Scientist: A cysteine that normally holds the catalytic metal marks this site on peptide deformylase from Nitrosococcus oceani.

The target sequence is: MAILNILHYPDPRLRRKAQPVAAVDKSIKKLADDMLETMYQAPGIGLAAVQVNVPKQVVVIDISEDKSSPLVLINPEIVARQGKAESEEGCLSVPEIFEPVTRAAEITVHYLDREGQKQELQTQELLATCIQHELDHLEGKLFIDYFSTLKRQRIRKKAEKRQRLSA

The starting design, an 88-residue minibinder, is: SAPDDARRIVLLFYAAMAKPPEERVRYLRDVLRRARRYIRRFPDRSNVARVRDFAEELEAFLASPEKQRDPAAQKELRKAMQRAFLRM

Modelled complex:
């Protein structure tokens, strides 16, 4: 398994719309496995393929503490939403930014698993938040898009300064 | 490793906060010990300042029975943990 490079805001490749996966083949399974390893090493609890420069509808999540519950979502679609919940979010592609975001409290998502089988999952709390966060990446959206114009401008300046200091 | 230690701290924190308030203290003391060890073992990790902030918030929380019963203080403690360790 390989460690992939995670794109950082304001990289324009983060704004691409991910394309559906036509078939869950060996290359897609390898991508998912590499994404899981990348996520664990970062560390994070979720990662979308767009964040590793692959504009395909592949998401990996593991909210377990011991790496025992990897979840692979291919061609995911939220088909139902209920309620609202606010939680503090951070993103591997937007370092050092942690802000509250309001999302649906409960969701039903349809997806293909790593074996290409159709699945339906109804969930809430942390997993529901994480799925919604990752699916936004597949549409070229970042969690900072929910903030005011002024706050986004401040975040952009911080990100550009960070790039200069790390160059 | 730093990633493994971070996941363990997150696990123990969520498990502690799921308990009734009167049962949390000993588990949260273990979380505090592990957060302090993380800072000592991995001083060059980018999240160390935020882990230090979490450890300070947790120490204040453990020293105050009033905070331990206060839902707002519980929420602020969870936010500090999330800022230190949680990435989506």
């Amino acid at each position: 398994m390989a460690i992939l490079n995670i794109l950082h805001y304001p990289d324009p490749r983060l704004r691409r719309k991910a394309q559906p996966v036509a078939a869950v083949d060996k290359s897609i399974k390898k991508l998912a496995d590499d994404m899981l390893e990348t996520m664990y090493q970062a560390p994070g609890i979720g990662l979308a393929a767009v964040q590793v420069n692959v504009p395909k509808q592949v998401v990996v999540i593991d909210i377990s503490e011991d790496k025992s519950s990897p979840l692979v979502l291919i061609n995911p679609e939220i088909v139902a939403r209920q309620g609202k919940a606010e939680s503090e979010e951070g993103c591997l592609s937007v370092p050092e930014i942690f802000e509250p975001v309001t999302r649906a409290a409960e969701i039903t998502v349809h997806y293909l698993d790593r074996e290409g089988q159709k699945q339906e999952l109804q969930t809430q709390e942390l997993l529901a938040t994480c799925i919604q966060h990752e699916l936004d990446h597949l549409e070229g959206k970042l969690f900072i898009d929910y903030f005011s114009t002024l706050k986004r401008q401040r975040i952009r300046k911080k990100a550009e300064k960070r790039q200069r200091l790390s160059a | 490793s730093a990633p493994d230690d971070a996941r363990r701290i997150v696990l123990l924190f969520y498990a502690a906060m799921a308990k009734p308030p009167e049962e949390r203290v000993r588990y949260l003391r273990d979380v505090l010990r592990r957060a302090r060890r993380y800072i000592r073992r991995f001083p060059d990790r980018s999240n160390v300042a935020r882990v230090r902030d979490f450890a300070e918030e947790l120490e204040a929380f453990l020293a105050s029975p009033e905070k331990q019963r206060d839902p707002a203080a519980q929420k602020e403690l969870r936010k500090a943990m999330q800022r230190a360790f949680l990435r989506m």

Each trial alters the best design so far, which we call the template. What do the comparisons rest on?

Colleague: Every effect comes from a computed assessment of a predicted interface, so neither the structures nor the outcomes are measured.

Scientist: Do F42Y and K79R together weaken or strengthen the binder's grip?

Colleague: They greatly strengthen the predicted grip, and both enter the template. In binder helix 5, K79 only grazes target E88, whereas R79 rests against it, perhaps because arginine's broad, charged tip suits that acidic strand. Binder position 42, in a loop, makes no lasting contact with either ring. The contacts point to K79R, but the trial does not separate the two substitutions.

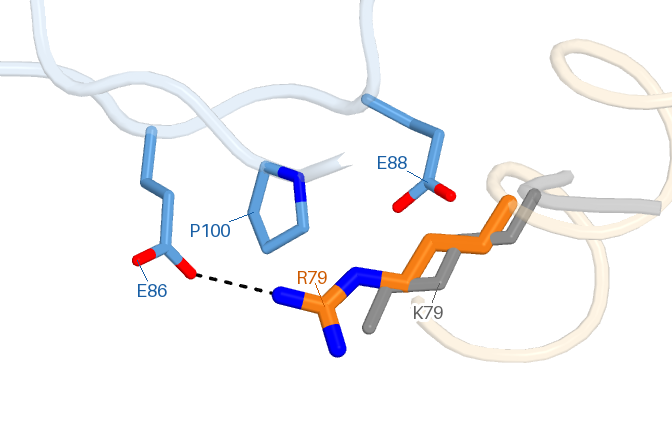
K79R is shown with target E86, E88 and P100, with the old side chain in gray, the new one in orange and target residues in blue. Dashes in these pictures mark polar contacts in a single prediction; the text counts only contacts that most of the models share.

Scientist: Does the variant with L12R and A15K retain, exceed or fall short of the template's binding?

Colleague: It retains about the same predicted binding, so the template stays. In binder helix 1, L12 just brushes target E65 and A15 has no regular partner. Both new side chains form salt bridges with E65, as does binder R8, while binder P3 loses touch with target Q41. Several positive charges sharing one carboxylate may bring diminishing returns.

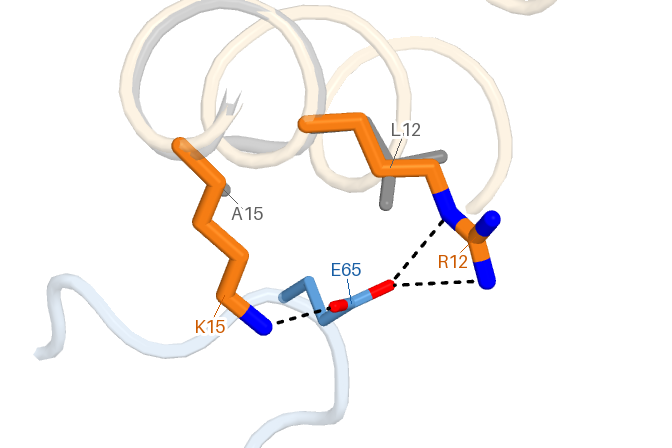
L12R and A15K are shown with target E65.

Scientist: How does M88F alter the interaction with the target?

Colleague: It leaves the modelled interaction essentially unaltered and is not kept. The binder's terminal M88 nestles among target I45, E89, T129, C130 and H133. Phenylalanine keeps those neighbors and the backbone hydrogen bond to target G90. It also reaches target L126, but loses the backbone hydrogen bond to H133. The pocket seems to accept a bulkier hydrophobic group without rewarding it.

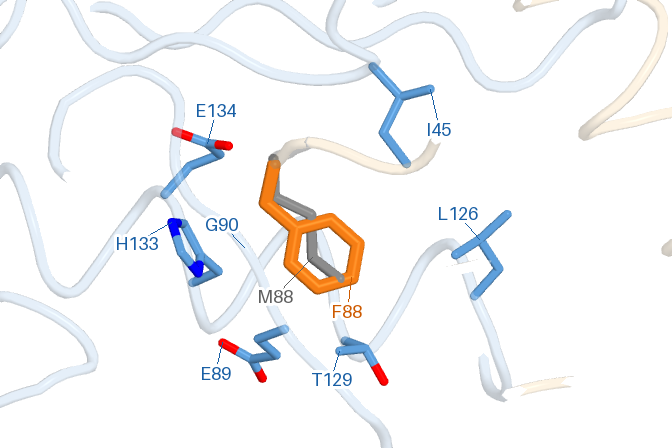
M88F is shown with target I45, E89, G90, L126, T129, H133 and E134.

Scientist: Good or bad for binding: Y14L with R45A?

Colleague: Very bad, by the prediction, and neither is kept. Y14 in binder helix 1 lies against target L126, which the shorter leucine no longer engages. Binder loop residue R45 skims target A42 and P43, and alanine gives that up. Binder L11, K75 and Q82 also lose contacts. Removing the ring may unsettle the wider interface, though either substitution could be responsible.

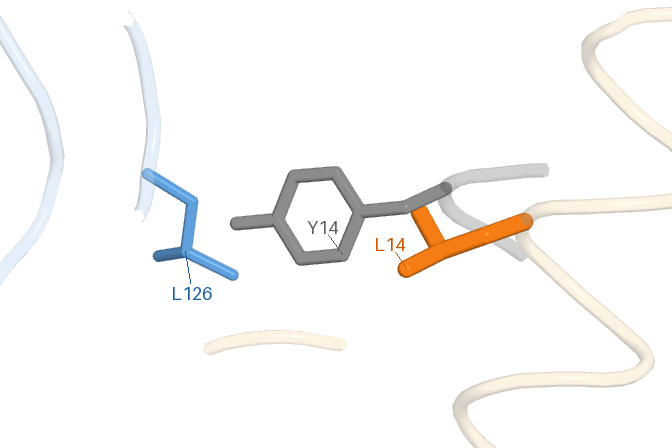
Y14L is shown with target L126.

Scientist: Does R50H weaken binding?

Colleague: Yes, predicted binding falls sharply, so R50 stays. From binder helix 3, arginine forms a salt bridge with target E96 and leans on target F98. Histidine, shorter and mostly uncharged, keeps only the F98 contact. Binder L11 also parts from target I63, and binder K75 from target E86. I infer that this position needs both reach and positive charge.

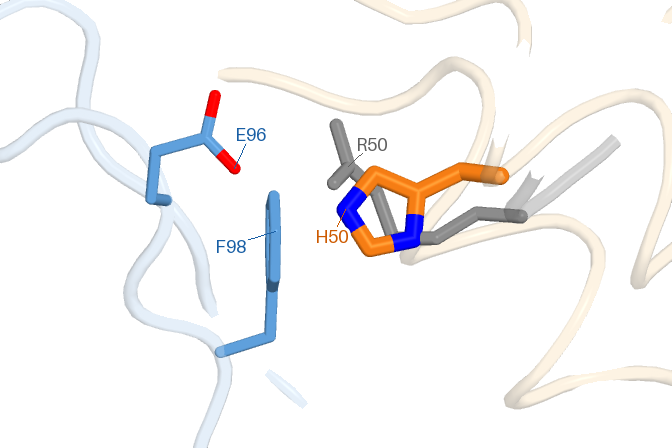
R50H is shown with target E96 and F98.

Scientist: Are A15K and A18K likely to make the binder stickier?

Colleague: Yes, it is predicted to be stickier, and both join the template. Neither alanine in binder helix 1 engages the target consistently, but K15 forms a salt bridge with target E65, and K18 with target E125. Giving each long, positive side chain its own acidic partner may be what helps, although neither lysine is tested alone.

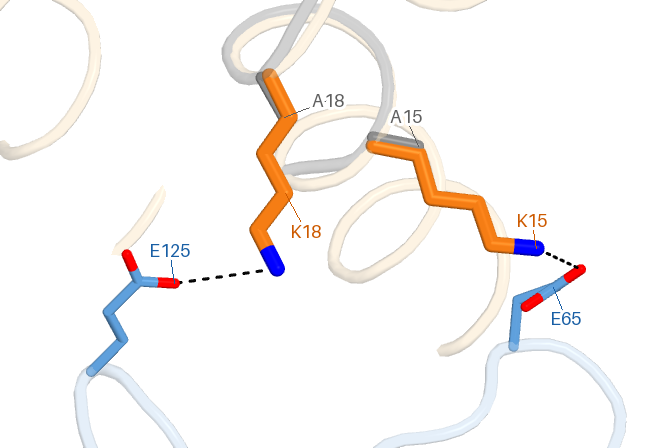
A15K and A18K are shown with target E65 and E125.

Scientist: Do Q82R and R87V weaken or strengthen the grip?

Colleague: They weaken the modelled grip severely and are dropped. Q82 in binder helix 5 sits against target E88, and arginine there loses the contact. In the binder's tail, V87 preserves R87's backbone hydrogen bond to target I45 and its contacts with target L92 and F98, adding G90 and C91. Yet the whole binder shifts, and its P3, D4 and R7 lose their respective links to target P43, K67 and Y40. This trial alone cannot say which substitution moves it.

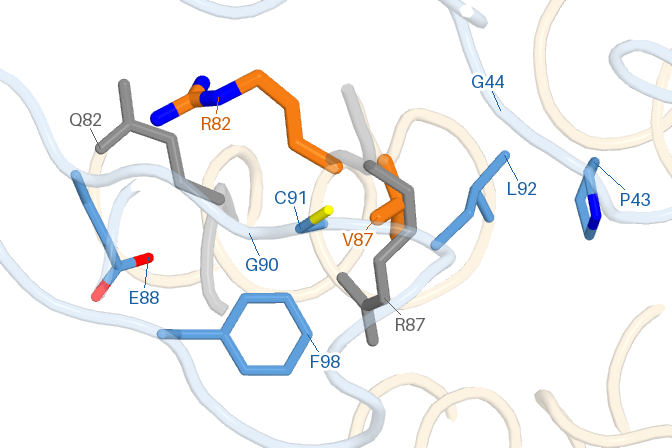
R87V and Q82R are shown with target P43, G44, E88, G90, C91, L92 and F98.

Scientist: Does the A6Q variant retain, exceed or fall short of the template's binding?

Colleague: It slightly exceeds it in the prediction and becomes the template. A6 in binder helix 1 hardly reaches target P43, while the longer glutamine settles against the proline ring. Binder K15 also lies more snugly against target E65. A little extra buried surface would fit the small gain.

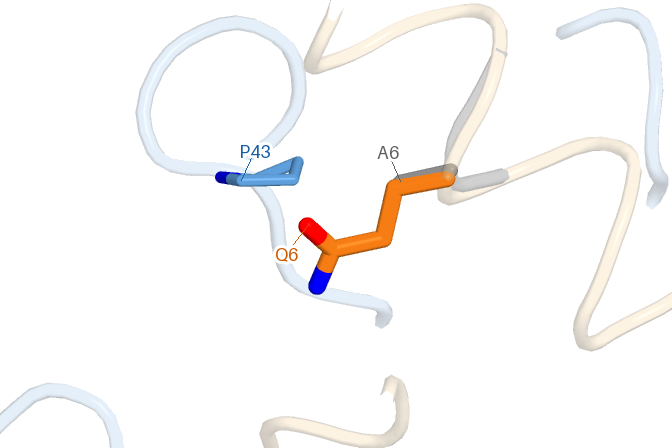
A6Q is shown with target P43.

Scientist: How do L12R and Y27R alter the interaction?

Colleague: The computed interaction is much the same, so neither is kept. Binder L12 already lies against target E65 in this template. Arginine adds a salt bridge there, but binder K15 loses its close fit to the same glutamate, which may offset it. Position 27, in binder helix 2, holds no target residue before or after.

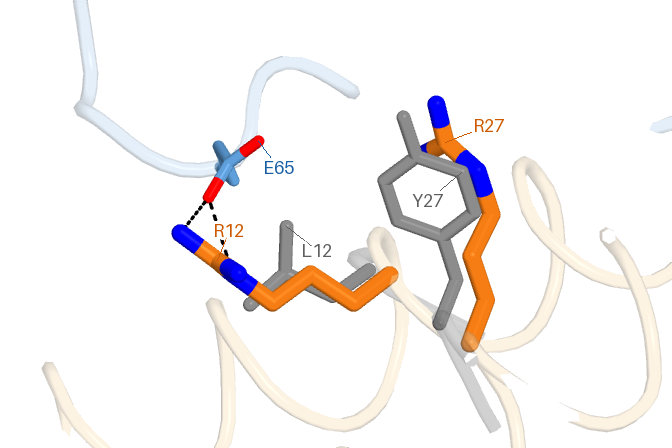
L12R and Y27R are shown with target E65.

Scientist: Good or bad for binding: L12R alone?

Colleague: Neither good nor bad in the prediction, and L12 stays. Binder R12 keeps leucine's contact with target E65, and both it and binder R8 gain salt bridges there, while binder K15 loses its own. The glutamate appears to exchange partners with no net benefit.

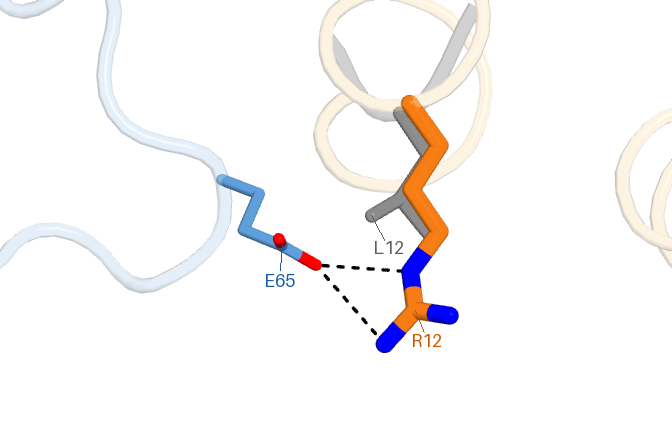
L12R is shown with target E65.

Scientist: Does M88V weaken binding?

Colleague: Yes, it is predicted to, so M88 stays. Valine at the binder's end still meets target I45, E89, C130 and H133, but loses target T129 and the backbone hydrogen bond to target L92. Binder R83 also lets go of target E88. Since phenylalanine is tolerated, a short, branched side chain probably fills too little of this pocket.

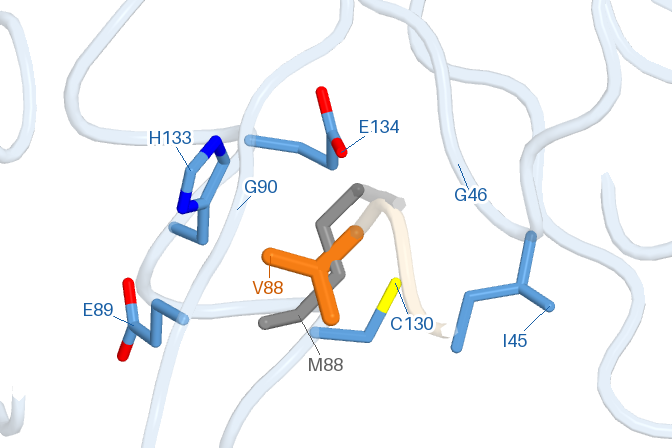
M88V is shown with target I45, G46, E89, G90, C130, H133 and E134.

Scientist: Is R87V alone likely to make the binder stickier?

Colleague: No, binding is expected to be about unchanged, and the template keeps R87. Valine retains the backbone hydrogen bond to target I45 and the contact with target L92, trading target F98 for C91. A backbone bond needs no particular side chain, which may explain the tolerance. The earlier loss with Q82R therefore seems due to that substitution or to the combination, although the template now also carries Q6.

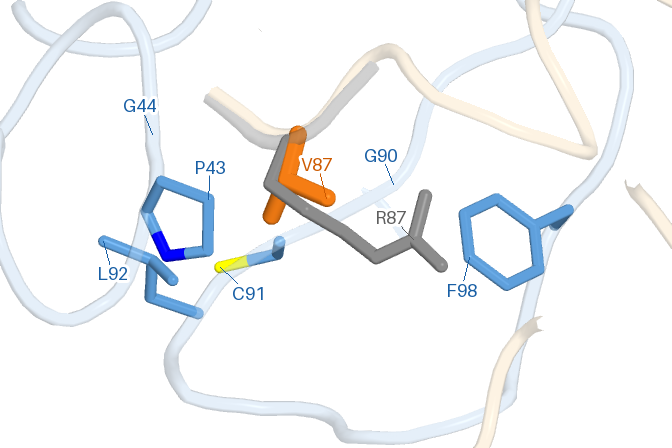
R87V is shown with target P43, G44, G90, C91, L92 and F98.

Scientist: Does S46Y weaken or strengthen the grip?

Colleague: It probably weakens the predicted grip and is left out. Binder loop residue S46 lies just within reach of target E96, and tyrosine makes only glancing contact with target E96 and P43. Binder R7 gains a salt bridge to target D62, but binder R83 and L86 lose target E88 and L126, respectively. The bulky ring may disturb the fit without finding a pocket of its own.

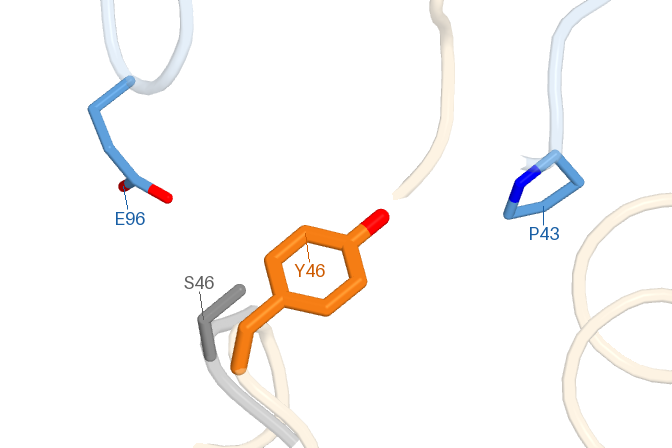
S46Y is shown with target P43 and E96.

Scientist: Does the variant with K18E and R87Y retain, exceed or fall short of the template's binding?

Colleague: It falls short in the prediction, and neither substitution is kept. K18E replaces a salt bridge to target E125 with a negative charge beside that acid. Binder Y87 keeps arginine's contacts, adds target G90, C91 and P95, and hydrogen bonds to the backbone of target E96, while binder R50 loses target F98. Charge repulsion is a plausible cause, but the tyrosine could contribute despite its extra contacts.

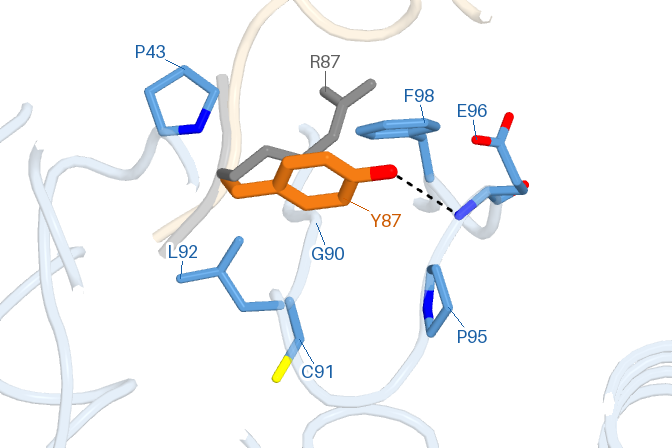
R87Y is shown with target P43, G90, C91, L92, P95, E96 and F98.

Scientist: How does L11T alter the interaction?

Colleague: The modelled interaction is greatly diminished, so L11 stays. This leucine in binder helix 1 fits against target I63, S64 and E65. Threonine gains a hydrogen bond to the E65 backbone but loses I63, and binder L12 and K15 sit less closely against E65. The polar bond apparently cannot replace leucine's larger hydrophobic surface.

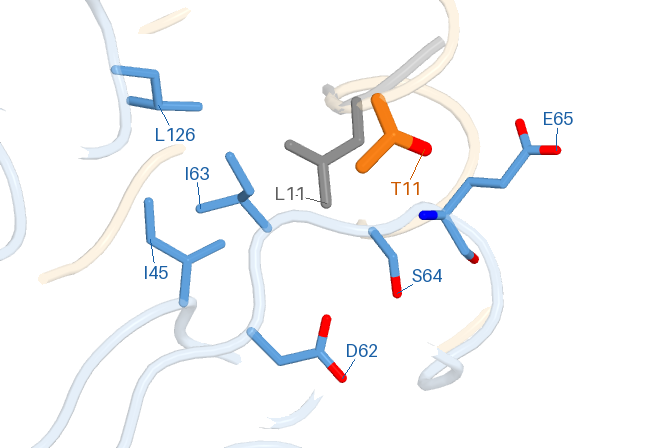
L11T is shown with target I45, D62, I63, S64, E65 and L126.

Scientist: Good or bad for binding: R41D?

Colleague: Neither, as computed, and the template is unchanged. Position 41 in binder helix 2 has no consistent target partner with either residue, which probably lets it tolerate the charge reversal. Binder R83 loses its salt bridge to target E88 at no evident cost.

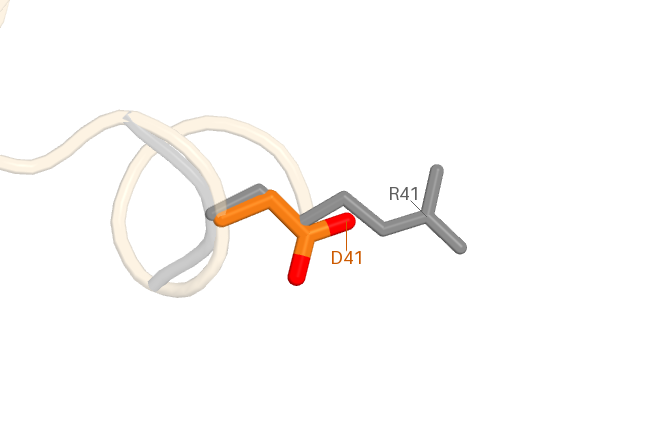
R41D is shown, with no target residue near enough to draw.

Scientist: Does V10L weaken binding?

Colleague: No, it strengthens predicted binding and enters the template. V10 in binder helix 1 makes no lasting contact, whereas leucine just reaches target I45, and binder R7 gains contact with target K67. A longer hydrophobic side chain may fill a gap, but so light a touch does not fully explain the gain.

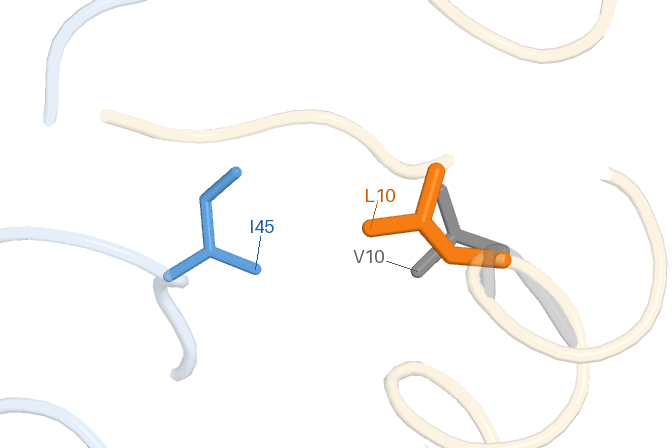
V10L is shown with target I45.

Scientist: Which design ranks best overall?

Colleague: The one carrying A6Q, V10L, A15K, A18K, F42Y and K79R. Its predicted binding is far better than the starting design's, and its interface is modelled with confidence.

Its sequence is: SAPDDQRRILLLFYKAMKKPPEERVRYLRDVLRRARRYIRRYPDRSNVARVRDFAEELEAFLASPEKQRDPAAQKELRRAMQRAFLRM

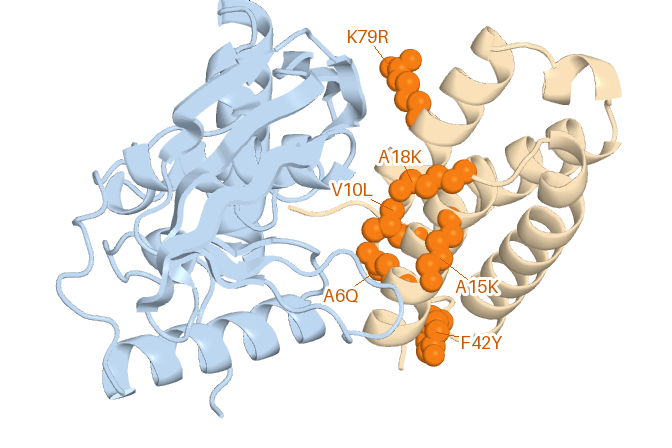
The whole final complex is shown with the target in pale blue, the binder in pale orange and the side chains that differ from the start as orange spheres.

Scientist: What does this target want from a binder?

Colleague: The predictions favor a tail whose backbone hydrogen bonds to target I45, G90 and L92, ending in a large hydrophobic residue near target C130 and H133. Methionine or phenylalanine serves at binder position 88, while position 87 accepts arginine or valine.

Along binder helix 1, they favor leucine at 11 against target I63, leucine at 10 near target I45 and, modestly, glutamine at 6 against target P43. Tyrosine at 14, beside target L126, looks worth keeping, though that evidence comes from paired substitutions.

They also favor long, positive side chains spread across the target's acidic residues. The clearest case is binder R50 with target E96. Paired trials support binder K15, K18 and R79 facing target E65, E125 and E88, respectively, and suggest keeping glutamine at binder position 82.

In the binder, the predictions argue against threonine at 11, histidine at 50 and valine at 88, and less firmly against an acid at 18 or a bulky ring at 46. Crowding more positive charge around target E65 through binder position 12 brings no predicted gain.